The target is a bacterial polymerase beta nucleotidyltransferase domain-containing protein.

Target sequence: MKYGLKDKYLKEIIKVLNGYKEIDEAVLFGSRALGNYKNTSDIDIALKGKSVTNFLTASLKSKIEDESIIPYFFDFIAYDKLNHRDLMEHIDKYGIRIYKRDDN

Starting minibinder sequence: SDRALVDSAIYLYRKYGLPAAVNYAKSQGVDFSEEEFENYAKKILLEYMEEKGIITEEQRERLFKEPLPAVIEAVREARRRRKLAA

The predicted pose of the binder on its target:
């Protein structure tokens, strides 16, 4: 169990993310990355990639929340579209990369 | 899309407050007053929940009258109950 998540949930998250060619990297942030989460805490993920749009983040949220067995809510943020310096710095400093697309 | 904008703005609202959410929306090309943002965010959240069958039309209309923080909590609770029941 990592970040308060069973390994099977983390594996399922990564599997879903890998289905989107637009996503270059996924960075866990927020309470689960900081270690001060509660059992009901959301899963906060910043998605990196030039082609990651706010539409894609909303579609991904719907897909994973509606179609998987994962019993948590997700906040997906398009990192490259995020015009919020403090949050970007927070993600850069305290975020934990959980996924990186293979270049090959 | 309107839901994509609202989802990101609600995250910033919860973390950094209403000015941060309004500034984010402005950076995305939509210039809200704080009241306009609150009403729009409630509308989008509640319409989506009704569309997914998580709340009824009557619940949507009743919840729209509540302040944004209460709407966010009610929507999250309703969605959590649906997911745990499935």
């Amino acid at each position: 169990m990592k970040y308060g998540l069973k390994d099977k949930y983390l594996k399922e998250i990564i599997k879903v993310l890998n289905g989107y060619k637009e996503i270059d990297e996924a960075v866990l942030f927020g309470s689960r990355a900081l270690g001060n989460y509660k059992n009901t805490s959301d899963i906060d993920i910043a998605l990196k990639g030039k082609s990651v749009t706010n539409f894609l983040t909303a579609s991904l949220k719907s897909k994973i929340e509606d179609e998987s067995i994962i019993p948590y809510f997700f906040d997906f943020i398009a990192y490259d579209k995020l015009n919020h310096r403090d949050l970007m710095e927070h993600i850069d400093k305290y975020g934990i990369r959980i996924y990186k697309r293979d270049d090959n | 899309s309107d839901r994509a904008l609202v989802d990101s703005a609600i995250y910033l609202y919860r973390k950094y407050g209403l000015p941060a959410a309004v500034n984010y929306a402005k950076s995305q090309g939509v210039d809200f007053s704080e009241e306009e943002f609150e009403n729009y965010a409630k509308k989008i959240l509640l319409e989506y929940m009704e569309e997914k069958g998580i709340i009824t039309e009557e619940q949507r209309e009743r919840l729209f009258k509540e302040p944004l923080p209460a709407v966010i909590e009610a929507v999250r609770e309703a969605r959590r109950r649906r997911k745990l029941a499935a």

Every structure and binding outcome here comes from computation rather than experiment.

## Step 1: R79G

Would R79G be likely to compromise the binder's hold on the target? Probably not: the predicted hold stays about the same. On the binder's fifth helix, R79 forms a salt bridge with target E65 and rests against target F73. Glycine gives up the bridge and only grazes the ring, so these attractive-looking contacts appear dispensable. With nothing gained, the starting design remains the parent, the design we mutate next.

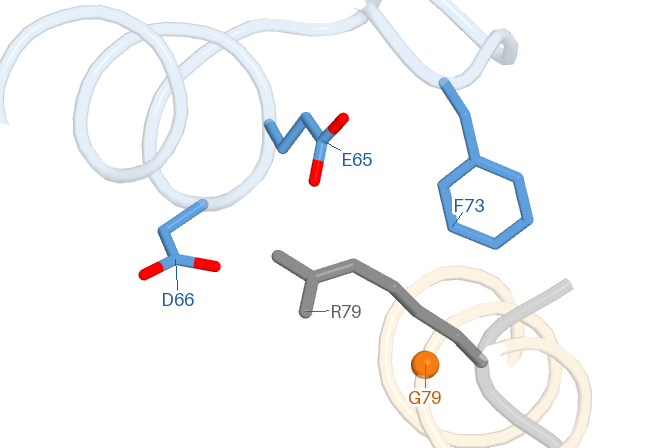
R79G beside target E65, D66 and F73, with the old side chain gray, the new residue orange and target residues blue. Throughout, dashed lines are the polar contacts of just the one model drawn; some don't hold up in repeat predictions, and the text doesn't count them.

## Step 2: Y24E

Is binding impaired by Y24E? Yes, it is predicted to suffer, and the parent stands. On the binder's second helix, Y24 hydrogen bonds to target N54. Glutamate can accept hydrogen bonds, but it is shorter, charged and ringless, so it may be a poor substitute. The variant has no reliable bound arrangement in which to check this.

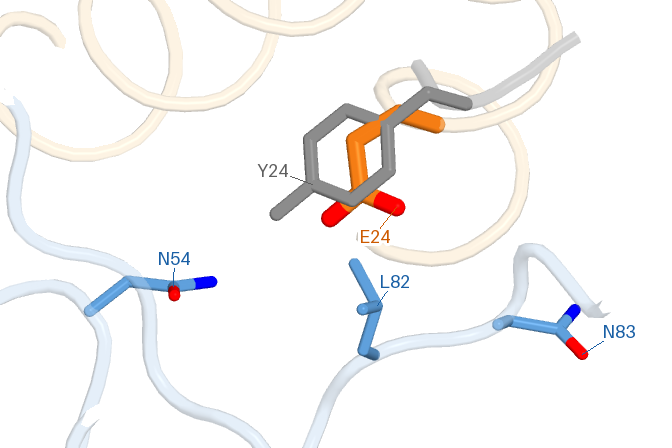
Y24E with target N54, L82 and N83.

## Step 3: R3I/R76S

Would you expect R3I/R76S to loosen the hold? In the prediction it does, and both mutations are dropped. Binder R3, on the first helix, lies against target A58 and hydrogen bonds to its backbone and to target S62. Binder R76, on the fifth, forms a salt bridge with target D42. Neither replacement has arginine's reach or charge, but the variant's placement is uncertain, and we cannot divide the blame.

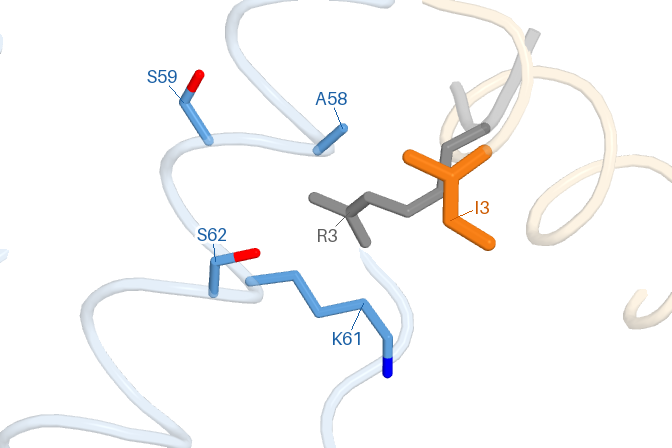
R3I, laid onto the parent's pose, with target A58, S59, K61 and S62.

## Step 4: Y16N

What is the net effect of giving the parent Y16N? A loss in predicted binding, so the tyrosine stays. From the binder's first helix, its ring nestles against target H84 and L87. A small polar amide probably cannot cover the same surface, although the variant yields no dependable structure to confirm it.

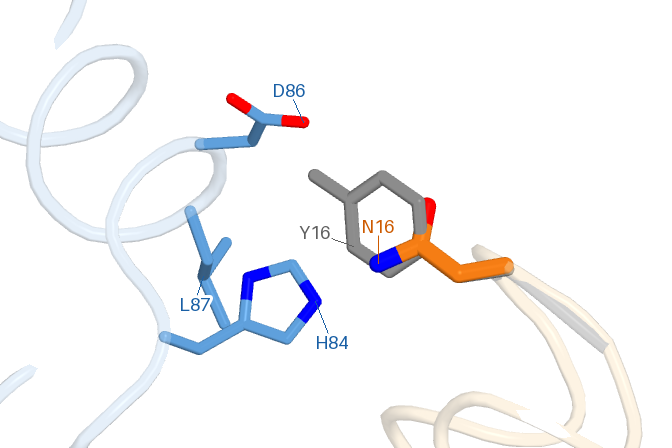
Y16N, superimposed on the parent's pose, with target H84, D86 and L87.

## Step 5: A4V

Is A4V likely to compromise the hold? Yes, the modelled hold weakens, and the parent is kept. Binder A4 sits in the first helix, against target N54. Valine branches right next to the backbone, which suits a helix less well and might crowd this contact. That is only an inference, since the variant cannot be placed with confidence.

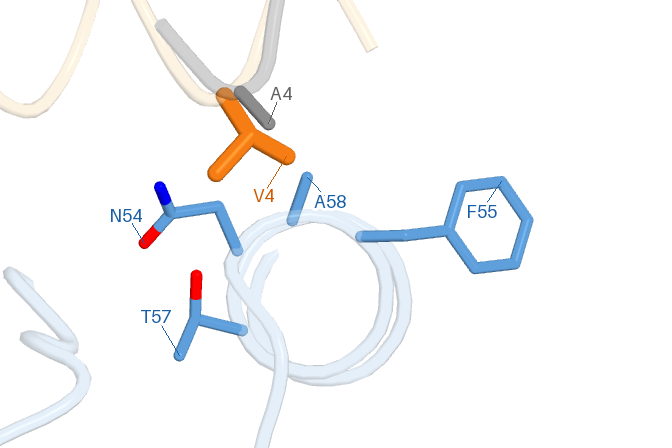
A4V, overlaid on the parent's pose, with target N54, F55, T57 and A58.

## Step 6: Y48H

Does Y48H impair binding? No, predicted binding is roughly preserved, though the parent is not replaced. On the binder's third helix, Y48 hydrogen bonds to target S62. Histidine also offers a ring capable of hydrogen bonding, but how this variant sits is unresolved, so we cannot say that it takes over the bond.

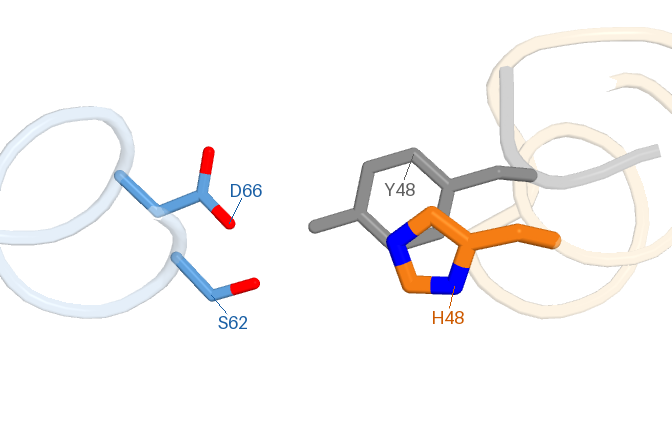
Y48H near target S62 and D66.

## Step 7: S8T

Should we expect S8T to loosen the hold? No, it tightens the predicted hold greatly, and this variant becomes the parent. On the binder's first helix, S8 only brushes target N54 and F76, whereas T8 settles against target I77. Threonine keeps the hydroxyl and adds a methyl group, which plausibly fills a small gap beside that nonpolar side chain. Because the mutation comes alone, it earns the credit, even if the new contact may not explain so large a gain.

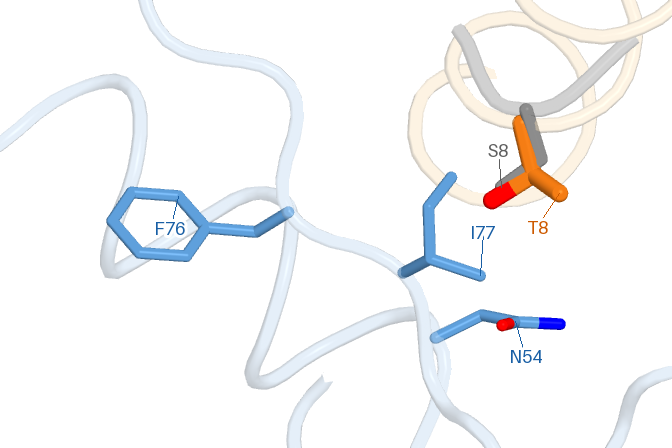
S8T with target N54, F76 and I77.

## Step 8: T8I/V75F

What happens to binding overall when the parent takes on T8I/V75F? A large loss is predicted, and neither mutation is kept. Binder T8 leans on target I77, while binder V75, in the fifth helix, has no lasting contact with the target. Isoleucine may overfill the threonine's space, or phenylalanine may disturb the binder's own packing. With paired mutations and no trustworthy pose, both readings stay open.

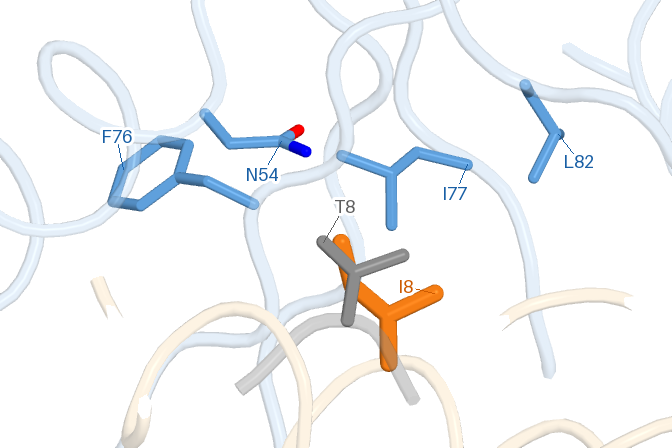
T8I among target N54, F76, I77 and L82.

## Step 9: D7F/A20L

Would D7F/A20L be likely to compromise the hold? Yes, severely by the prediction, so the parent is unchanged. Binder D7, on the first helix, skims target A58 and K61, and binder A20, on the second, just reaches target H84. Both mutations add nonpolar bulk, and the variant finds no convincing seat on the target. Perhaps one of them does not fit: a light contact need not mean there is room to spare.

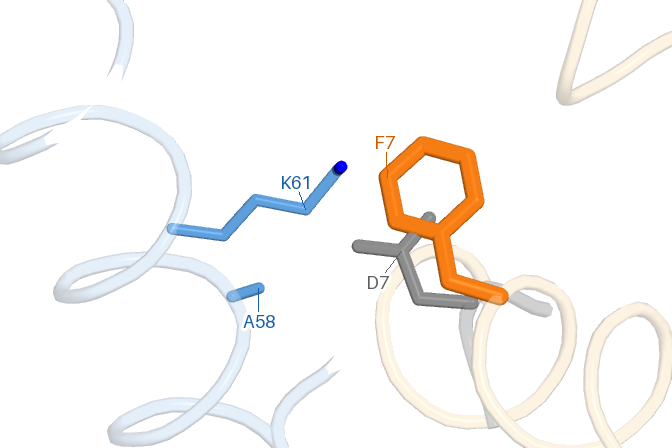
D7F beside target A58 and K61.

## Step 10: Y16F

Is binding impaired by Y16F? No, computed binding is about the same, and the parent stays. Binder F16 lies against target H84 and L87 just as the tyrosine does. Elsewhere, binder Y11 and Y24 lose their packing with target L87 and L82, respectively, and binder Q28 loses a hydrogen bond to the backbone of target K81, at no evident net cost. Set beside Y16N, this suggests that the ring matters and its hydroxyl is optional.

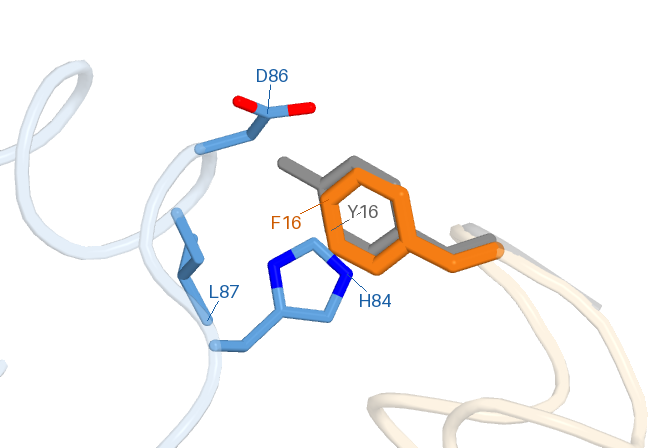
Y16F with target H84, D86 and L87.

## Step 11: Y16F/K83M

Would you expect Y16F/K83M to loosen the hold? No, the modelled hold tightens, and both mutations enter the parent. Binder F16 keeps the contact with target H84 and L87, and binder Q28 again loses its bond to target K81. On the binder's fifth helix, K83 hydrogen bonds to the backbone of target E65 and I70; methionine instead lies along target P71, Y72 and F73.

Since Y16F alone changes little, K83M appears to supply the gain, at least alongside F16. A flexible nonpolar chain plausibly suits this run of rings.

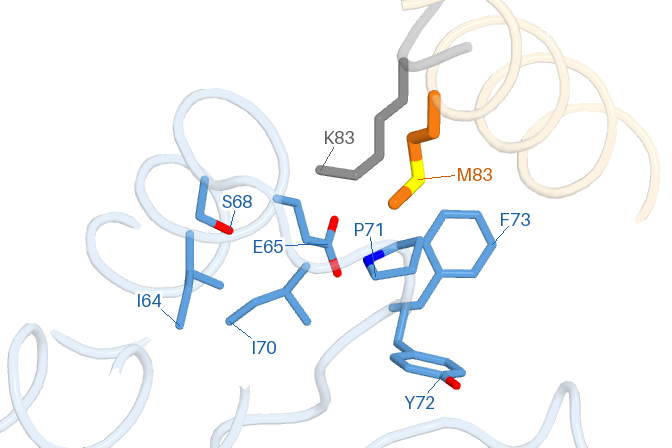
K83M with target I64, E65, S68, I70, P71, Y72 and F73.

## Step 12: F16T

What is the net effect of F16T on this parent? A large loss in predicted binding, so phenylalanine is retained. Where binder F16 covers target H84 and L87, threonine hardly reaches H84, and a backbone hydrogen bond from binder N23 to target N83 also disappears. Both small polar replacements tried here fare poorly, which points to a need for a broad aromatic surface.

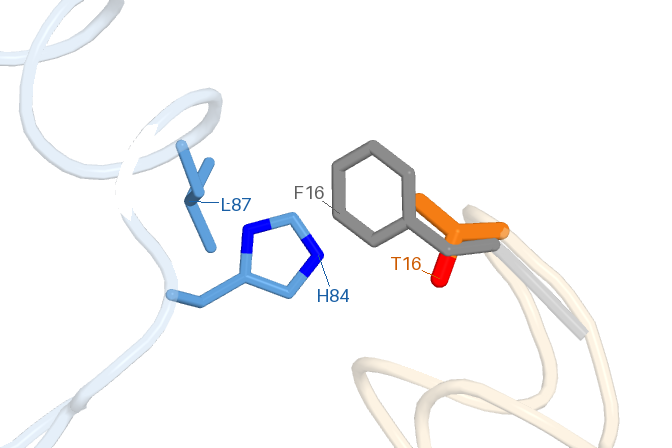
F16T beside target H84 and L87.

## Step 13: S1A/M83R

Is S1A/M83R likely to compromise the hold? No, the expected hold is about level, and the parent carries on without either mutation. At the binder's tip, serine and alanine alike only graze target F55. Binder R83 keeps methionine's contact with target P71 but not with Y72 or F73, while binder T8 regains a contact with target I77 that has lapsed in the parent. Arginine's apparent acceptability warns us against explaining K83M simply as the removal of a positive charge.

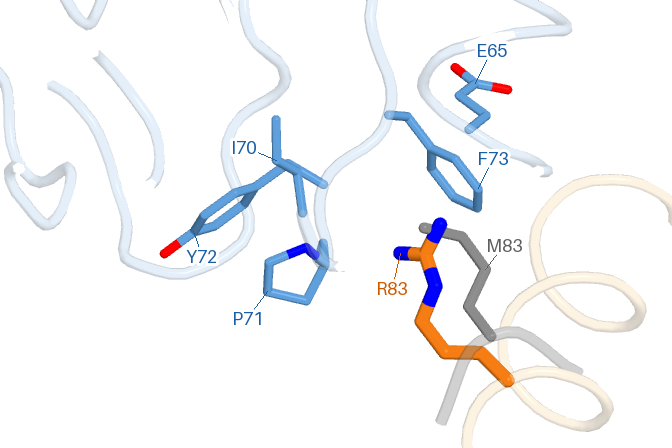
M83R with target E65, I70, P71, Y72 and F73.

## Step 14: S1V/A4F

Does S1V/A4F impair binding? Not at all: predicted binding is enhanced, and the pair joins the parent. Binder V1 loses serine's faint touch on target F55. Binder A4 meets target N54 and F55 in the outgoing parent, and F4 extends that contact to target A58.

The ring's wider coverage is the likelier source of the gain, though no variant separates the two mutations. It also suggests that the trouble with A4V, made in an earlier parent, lies in shape more than size.

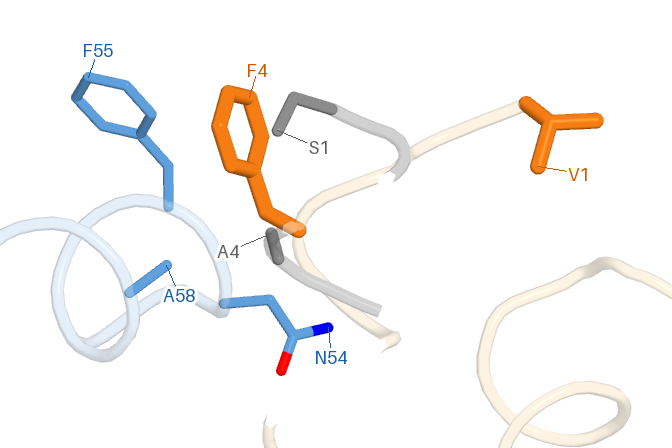
A4F and S1V with target N54, F55 and A58.

## Step 15: Y11V/R76Y

Should we expect Y11V/R76Y to loosen the hold? Yes, the computed hold loosens sharply, and the parent stands. On the binder's first helix, Y11 presses against target F29 and D75; valine touches D75 and I77 but misses F29. Binder R76 pairs with target D42 and rests on target F73, whereas tyrosine only skirts target D42 and D75.

The changes spread. Binder Y48 loses its hydrogen bonds to target S62 and D66, and binder R79 leaves its salt bridge with D66 to sit near the like-charged target K61. New contacts from binder L12 to target H84 and from binder Q28 to the target K81 backbone evidently do not compensate. Either mutation could be responsible.

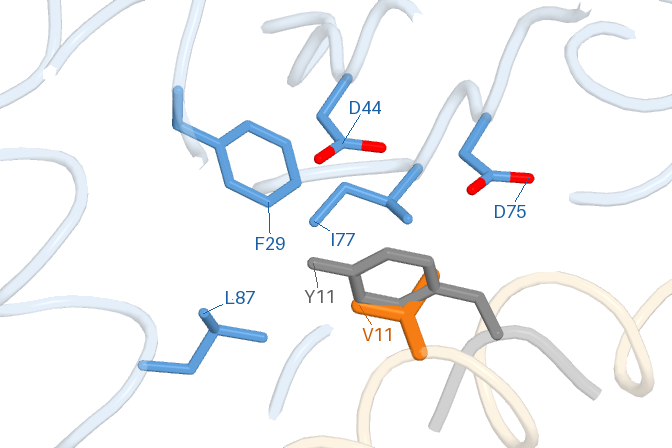
Y11V among target F29, D44, D75, I77 and L87.

## Step 16: D7S/M83F

What does D7S/M83F do to binding on balance? The prediction shows little net effect, so neither mutation is adopted. Binder S7 sits against target A58, which the aspartate only skims. Binder F83 spans target P71, Y72 and F73, where methionine in this parent engages just F73. Binder Y24 meanwhile loses its contact with target L82, which may offset the additions. More packing at one spot does not guarantee a better design.

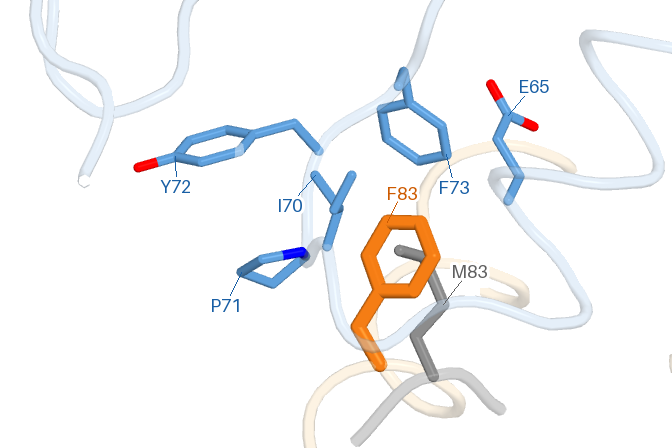
M83F with target E65, I70, P71, Y72 and F73.

## Step 17: Y48L/R76L

Would Y48L/R76L be likely to compromise the hold? Yes, the predicted hold is far weaker, and the parent is kept. Binder Y48 hydrogen bonds to target S62 and D66, and binder R76 engages target D42 and F73; neither leucine stays in touch with the target. Salt bridges from binder R14 to target D75 and from binder R79 to target D66 vanish too. As in step 15, R79 nears target K61, while binder L12 and Q28 pick up target H84 and K81.

Leucine cannot supply the polar partners these acidic residues seem to favor. Every variant lacking binder R76 fares worse, but each carries a second mutation, so the case for that arginine is circumstantial.

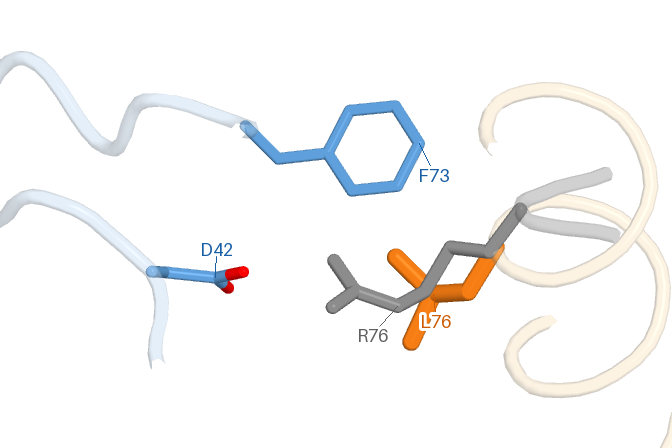
R76L beside target D42 and F73.

## What the target wants

The best design carries S1V/A4F/S8T/Y16F/K83M. It is predicted to bind far better than the starting design, and its interface is modelled with confidence.

Final sequence: VDRFLVDTAIYLYRKFGLPAAVNYAKSQGVDFSEEEFENYAKKILLEYMEEKGIITEEQRERLFKEPLPAVIEAVREARRRRMLAA

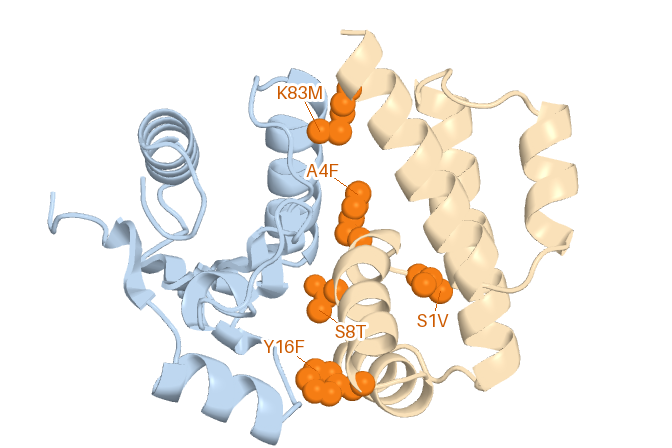
The whole final complex, with the target pale blue, the binder pale orange and the side chains that differ from the start as orange spheres.

On the binder's first helix, the predictions favor well-fitted packing. The clearest evidence supports threonine at position 8, although its contact with target I77 comes and goes, and an aromatic ring at 16 against target H84 and L87. Paired mutations also support phenylalanine at 4, over target N54, F55 and A58, and tyrosine at 11, against target F29 and D75. On the second helix, tyrosine at 24 is preferred to glutamate beside target N54 and L82.

Toward the target's acidic residues, the favored design presents positive charges and hydrogen bond donors. Binder R76 and the untested R14 meet target D42, with R14 also reaching target D75, while binder Y48 and the untested K52 meet target D66. Binder R79 appears expendable. At binder position 83, methionine is favored over lysine beside target F73, though arginine and phenylalanine do about as well as methionine in paired mutations.

The predictions argue against small polar residues at binder position 16, valine at 4 and glutamate at 24. Less certainly, because the mutations come in pairs, they discourage giving up R76, shrinking Y11, putting leucine at 48, or adding nonpolar bulk at 7, 8, 20 or 75.